The binder covered a patch of strands and neighbouring loops on its target, an allene oxide cyclase barrel-like domain-containing protein from an Actinomycetes bacterium. The binder itself was a minibinder of 64 residues.

Here is the target: MAISLALVTSSIAASAAANASQSTHAEVRTIVVRSVSTKVTVAKDTPPLQVFNTGDVLGVTDVLENVSRQFGRPAGAAVGSDRGSARQLADGTMRYTGTAVLPGGTVSISGVLGNAQSRLDVTGGTGAYQGVRGSLIVGDGMTPLNTYRLIFPIAA

And here is the starting design: GPREYNLDELLSQRELLDEDGRPYVRTVYLATDPDGDEHYIIVMQRPGATAIEYLIIIPRRRRR

Every structure and binding effect that follows was computed, and none was measured. Each variant made two replacements in the running best, which at first was the starting design.

## Variant 1: G1Q and L55R

Binder G1 grazed target V42, while L55 rested against target V42 and F52. When G1Q and L55R were introduced, predicted binding was greatly weakened. R55 kept both neighbours and formed a salt bridge with target D45, but binder Y5 lost its packing against target V40. A charge probably cost more in this greasy patch than the bridge repaid.

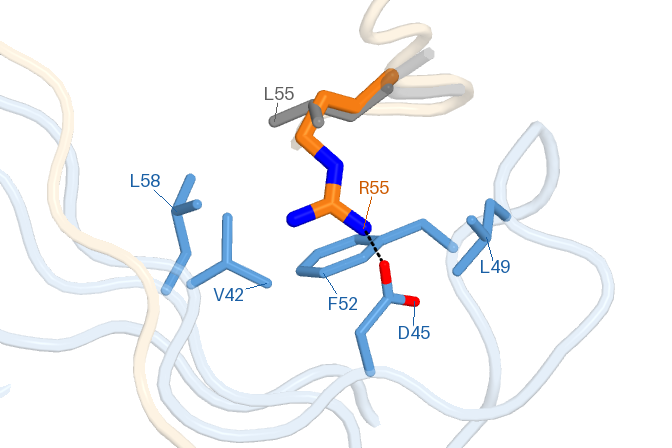
L55R is shown near target V42, D45 and F52, with the old side chain gray, the new one orange and target residues blue. In every panel, a dashed line is a polar contact in that particular model; the description keeps to bonds found in a majority of the models.

## Variant 2: L7F and Q13K

Binder L7 lay along target S37 to V40, and Q13 reached target G141 and M142. Once L7F and Q13K were introduced, the design became a weaker binder in the prediction. Both new residues kept those partners, although binder I57 lost target V42. The bulkier phenylalanine may have disturbed the fit, but the lysine could also have been responsible.

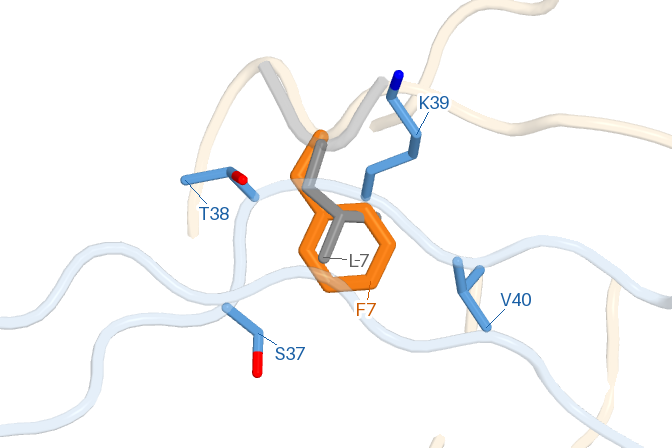
L7F is shown beside target S37, T38, K39 and V40.

## Variant 3: P2I and Y5E

Binder P2 touched target A43. Y5 leaned on target V40 and V42 and paired its backbone with V40. Carrying P2I and Y5E, the binder was predicted to bind far worse than the running best. It could not be placed reliably on the target, so we can only infer that a charged glutamate was a poor substitute for a ring covering two valines.

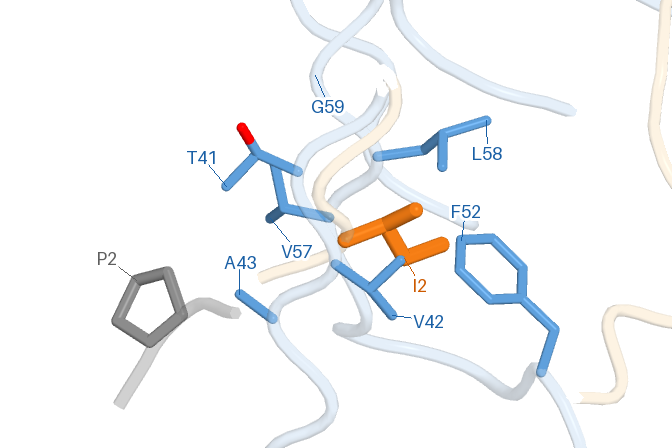
P2I is laid onto the earlier design's pose, near target T41, V42 and A43.

## Variant 4: Y54R and I57L

On the binder's fourth strand, Y54 sat against target V51 and I57 against target V42. With Y54R and I57L, the binder was expected to attach more firmly. L57 kept V42, R54 only skimmed target Q50 to F52, and binder T50 gained a hydrogen bond to the backbone of target A116. The binder may have settled better overall, though neither replacement could be credited alone. Both were carried forward.

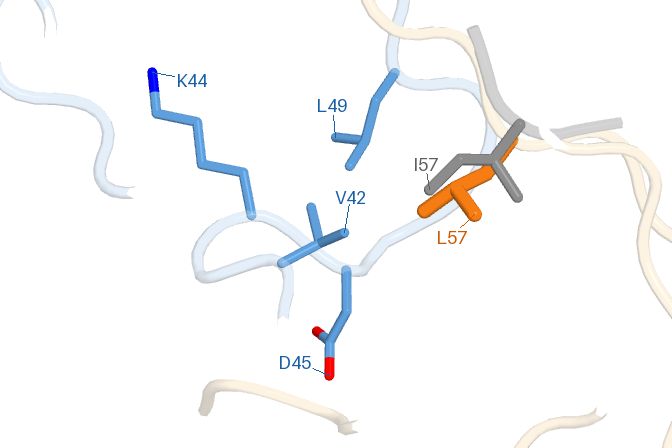
I57L is shown with target V42, K44, D45 and L49.

## Variant 5: P2I and Y29F

Binder P2 still touched target A43, and Y29, on the second strand, hardly reached target S37. When P2I and Y29F entered the new running best, modelled binding was weakened. I2 kept A43 and F29 met target L5, while target K39 traded packing against binder E4 for binder N6. These contacts offered no clear explanation.

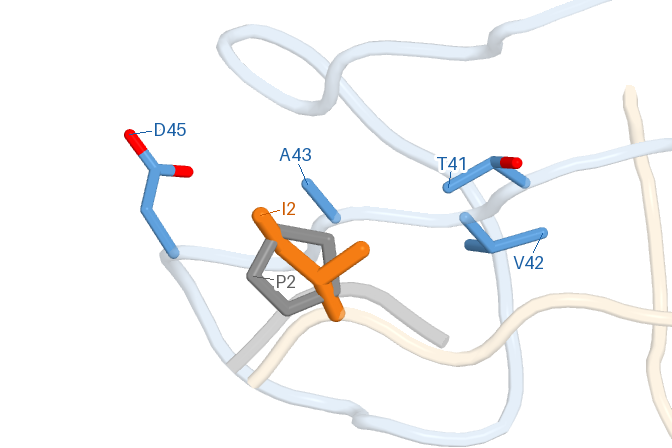
P2I is shown beside target T41, V42 and A43.

## Variant 6: P2M and A51Y

Binder P2 lay against target A43, and the loop residue A51 nestled among target M94, L113 and G114. With P2M and A51Y in place, the design became a weaker predicted binder. M2 moved to target T41 and V42. Y51 added contacts, including a hydrogen bond to target N115, but its loop lost bonds to the backbone of target A116 and Q117. The large ring may have pried that loop away.

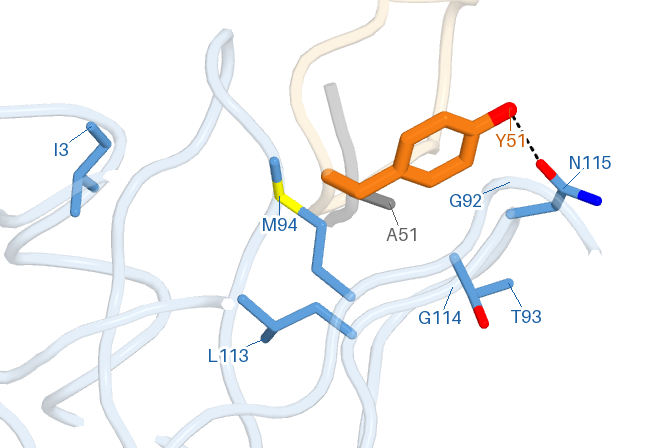
A51Y is shown among target M94, L113, G114 and N115.

## Variant 7: Y5L and T27I

Binder Y5 now covered target V42 and still paired with the V40 backbone, whereas T27 had no lasting target contact. Carrying Y5L and T27I, the binder was computed to bind far worse than the running best. L5 kept the backbone bond, but its side chain met V40 instead of V42. This suggested that hydrophobicity alone could not replace the reach of tyrosine, though I27 might have affected the fold.

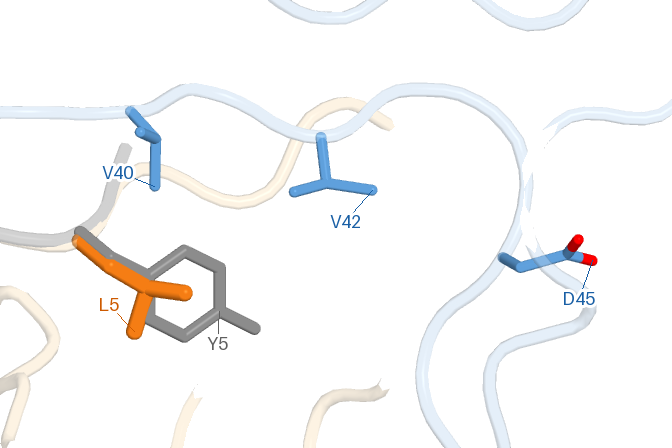
Y5L is shown with target V40, V42 and D45.

## Variant 8: I41V and L55K

Binder I41 brushed target V40, and L55 lay against target V42 and L58. With I41V and L55K, the binder was expected to attach far less firmly. No dependable bound arrangement emerged. As with arginine earlier, a positive charge at position 55 probably suited the hydrophobic surroundings poorly.

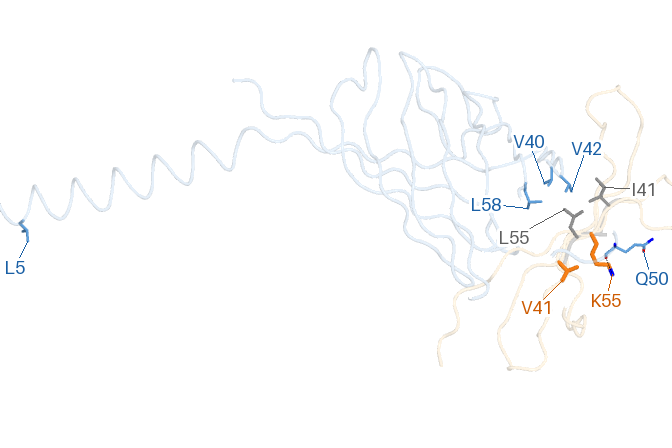
L55K and I41V are shown with target V40, V42 and L58.

## Variant 9: G48P and R54K

Binder G48 shared a backbone hydrogen bond with target Q117, and R54 skimmed target Q50 to F52. When G48P and R54K were introduced, predicted binding was weakened. K54 stayed peripheral, P48 lost the Q117 bond, and binder T50 gained a bond to Q117 while losing one to target G114 and its contact with target L113. Proline, rigid and lacking an amide hydrogen, plausibly reshaped the loop.

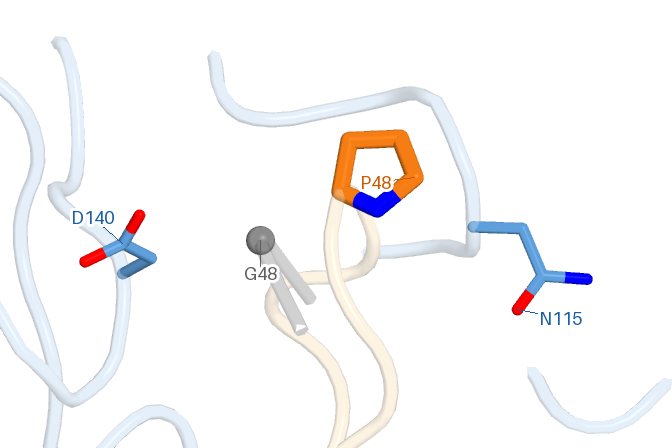
G48P is shown near target N115 and D140.

## Variant 10: Y5N and N6H

Binder Y5 engaged target V40 and V42, while N6 grazed target T38 and K39. Once Y5N and N6H were introduced, the design became a much weaker binder in the model. N5 hydrogen-bonded to the V40 backbone and H6 met K39, but the packing against V42 vanished. Binder R3 and G48 also lost their backbone bonds to the target. Again, the missing ring was the likely cause.

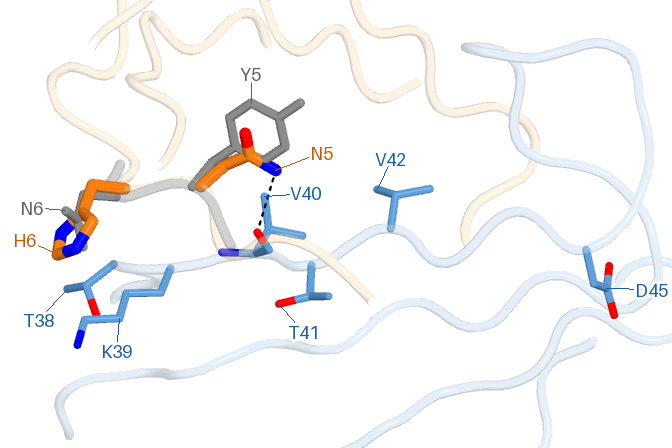
Y5N and N6H are shown along target T38 to V42.

## Variant 11: G1L and A51T

Binder G1 brushed target V42 and A43. A51 sat among target M94, L113 and G114, pairing backbones with the last. Carrying G1L and A51T, the binder was predicted to bind worse than the running best. L1 added nothing at the interface. T51 reached target T93 but lost the G114 bond, and the loop's bonds to target A116 and Q117 went too. Even a small branched side chain seemed to crowd this spot.

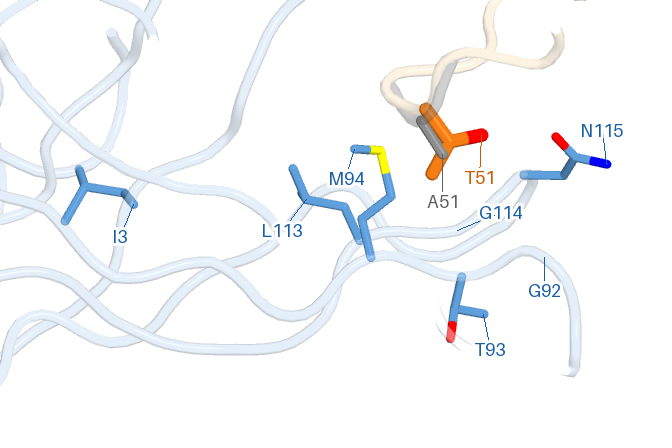
A51T is shown among target T93, M94, L113 and G114.

## Variant 12: V25T and Q45E

Binder V25 rested on target M142, and Q45 lightly touched target G141. With V25T and Q45E, the binder was expected to hold on less firmly. T25 kept M142, E45 lay near target D140, and the backbone of binder G48 gained a bond to D140. A hydroxyl against methionine, or two neighbouring negative charges, could have explained the decline.

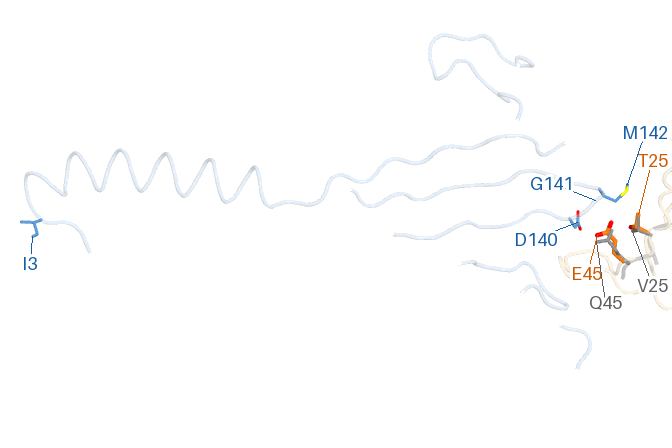
Q45E and V25T are shown with target D140, G141 and M142.

## Variant 13: E4A and L10Q

Binder E4 formed salt bridges with target K39 and R83, while L10 made no consistent target contact. When E4A and L10Q were introduced, computed binding was greatly weakened. A4 lost both bridges and binder L7 slipped off K39, although binder L55 gained a backbone bond with target F52. Lost charge pairing was a likely reason, but Q10, still off the interface, may have unsettled the binder itself.

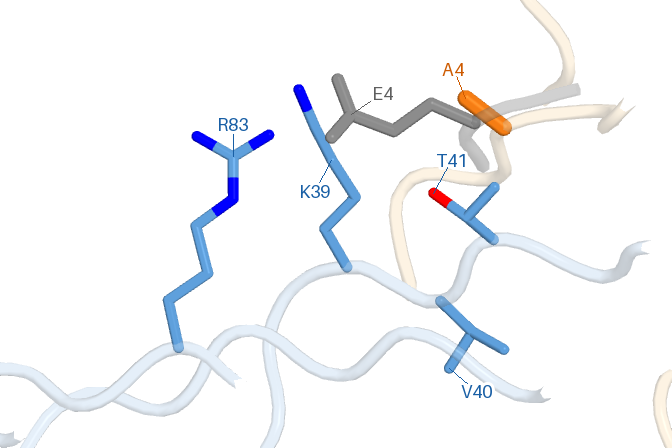
E4A is shown with target K39, T41 and R83.

## Variant 14: N6D and P47L

Binder N6 only grazed target T38 and K39, as P47 did target N115. Once N6D and P47L were introduced, the design became a tighter predicted binder. D6 formed a salt bridge with K39, while L47 merely brushed target M142. The new charge pair was the most visible explanation, though removing proline might also have relaxed the loop. Both replacements joined the running best.

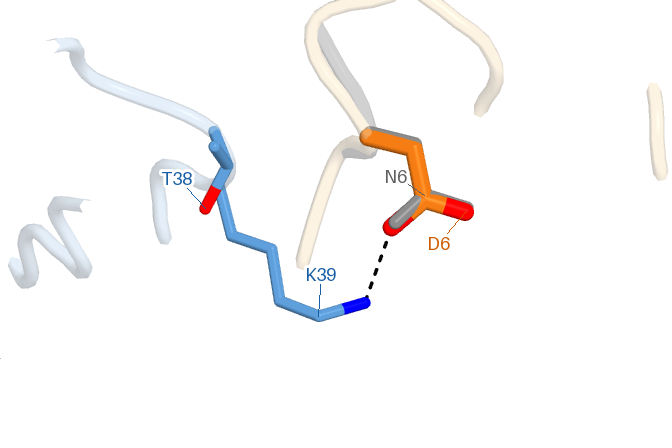
N6D is shown beside target T38 and K39.

## Variant 15: E4G and A49V

Binder E4 now lay against target K39, and A49 against target N115. Carrying E4G and A49V, the binder was modelled as binding far worse than the running best. V49 kept N115, but G4 scarcely reached the target and the binder shifted, losing D6's salt bridge and T50's bonds to target G114. Glycine may have loosened the first strand, or valine may have strained the loop.

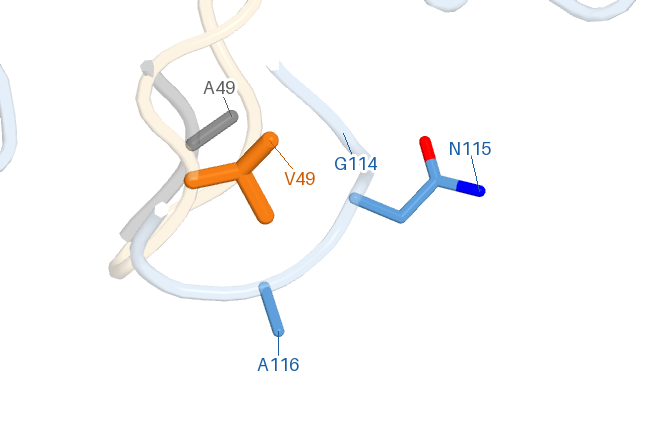
A49V is shown near target G114, N115 and A116.

## Variant 16: E53D and I58Y

Binder E53 made glancing contact with target F52, and I58 had no regular partner on the target. With E53D and I58Y, the binder was expected to attach about as firmly as before. D53 and Y58 stayed just as peripheral, which probably explained the tolerance. Neither was kept.

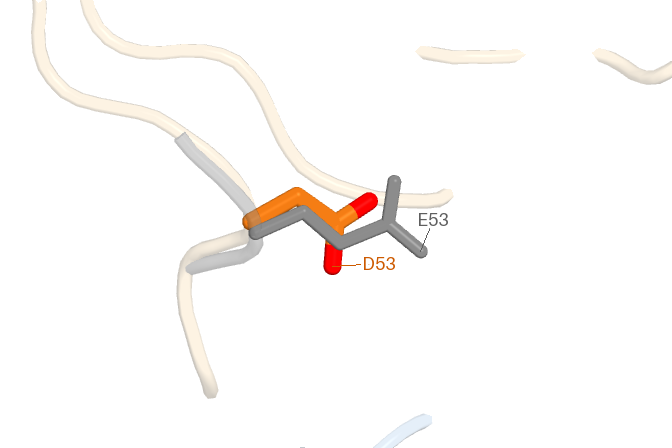
E53D is shown with no target residue close enough to be drawn.

## Variant 17: Q45H and T50N

Binder Q45 skimmed target G141. T50 fitted among target L113, Q117, S118 and V138, hydrogen-bonding to G114, A116 and S118. When Q45H and T50N were introduced, predicted binding was weakened. H45 stayed marginal. N50 exchanged side-chain bonds to the G114 and A116 backbones for those of target S118 and G139, and binder A51 lost L113. Threonine's compact pairing of hydroxyl and methyl probably fitted better.

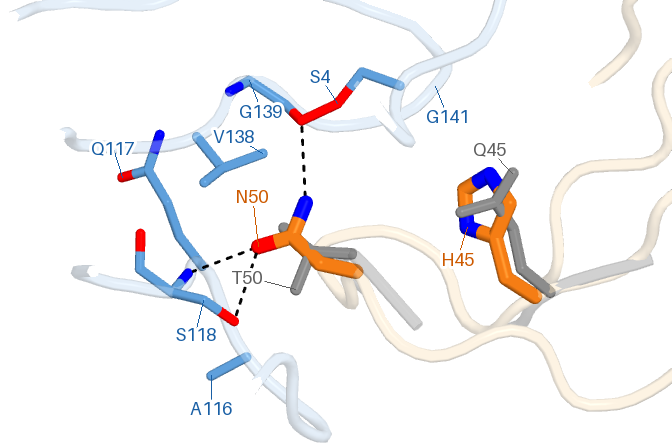
T50N and Q45H are shown with target A116, S118, V138, G139 and G141.

## Variant 18: L10G and Q45S

Binder L10 had no persistent target contact, and Q45 just reached target G141. With L10G and Q45S in place, the design became a much weaker predicted binder. Neither new residue engaged the target, yet binder G48 and T50 lost their hold on target Q117, and T50 its bond to target A116. The effect seemed indirect, perhaps through the fold, since both variants lacking L10 fared very poorly.

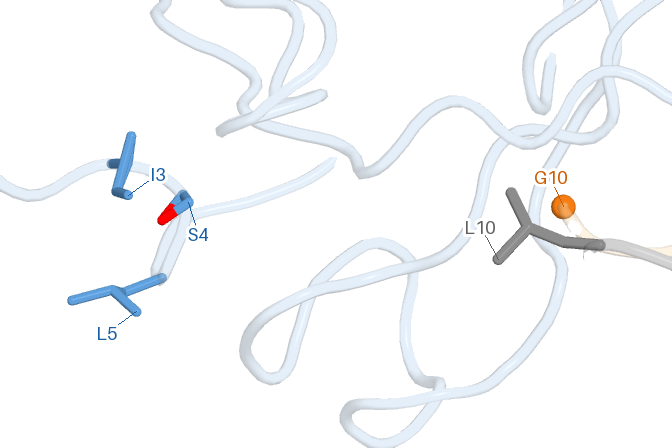
L10G is shown with target I3, S4 and L5.

## Variant 19: Q45L and A51M

Binder Q45 bordered target G141, and A51 was tucked against target M94, L113 and G114. Carrying Q45L and A51M, the binder was predicted to bind far worse than the running best. L45 found target A6, while M51 left alanine's partners for target G92. The loop gained a backbone bond with target N115 but lost those with G114 and Q117. Once more, extra bulk at position 51 appeared to displace it.

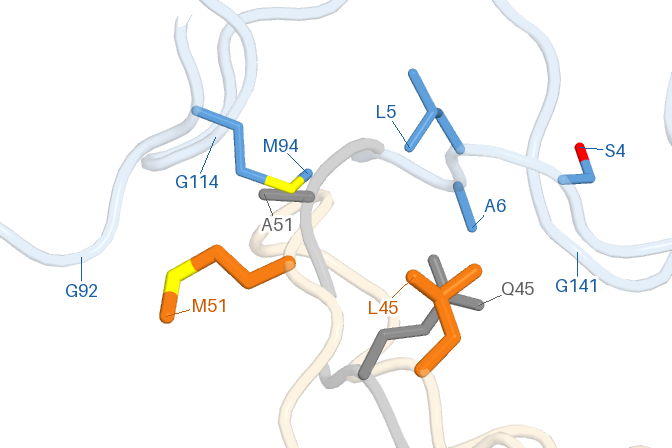
A51M and Q45L are shown with target A6, G92, M94, G114 and G141.

## What the predictions favored

The best design overall came from variant 14. It carried N6D, P47L, Y54R and I57L, and was predicted to bind better than the start, with a confidently modelled interface.

Here is its sequence: GPREYDLDELLSQRELLDEDGRPYVRTVYLATDPDGDEHYIIVMQRLGATAIERLILIPRRRRR

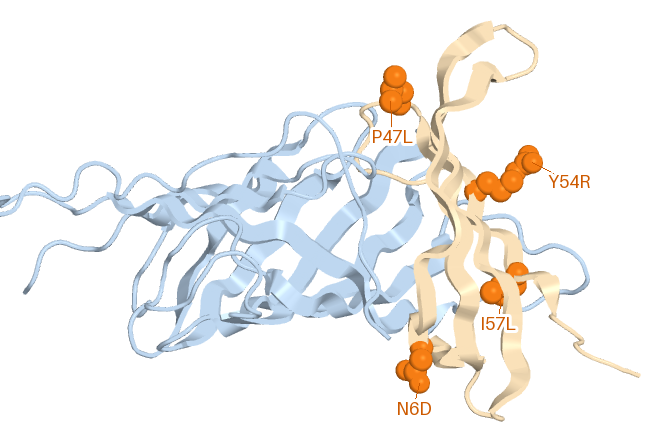
The whole final complex is shown with the target pale blue, the binder pale orange and side chains that differ from the start as orange spheres.

So what did this target want? Because replacements came in pairs, each positional preference is an inference. Along target T38 to V42, the predictions favored backbone pairing through binder R3, Y5 and L7, with an aromatic ring at position 5 and acidic side chains at 4 and 6 beside target K39. They also favored hydrophobic side chains at binder position 55, against target V42, and more tentatively at 25, against target M142.

At target L113 to S118, they favored a closely fitting binder loop, with glycine at 48, threonine at 50 and alanine at 51. They disfavored bulk or rigidity at those positions, positive charge at 55, and the loss of binder E4, Y5 or even the outlying L10. Extra side-chain contacts did not appear to repay broken backbone hydrogen bonds.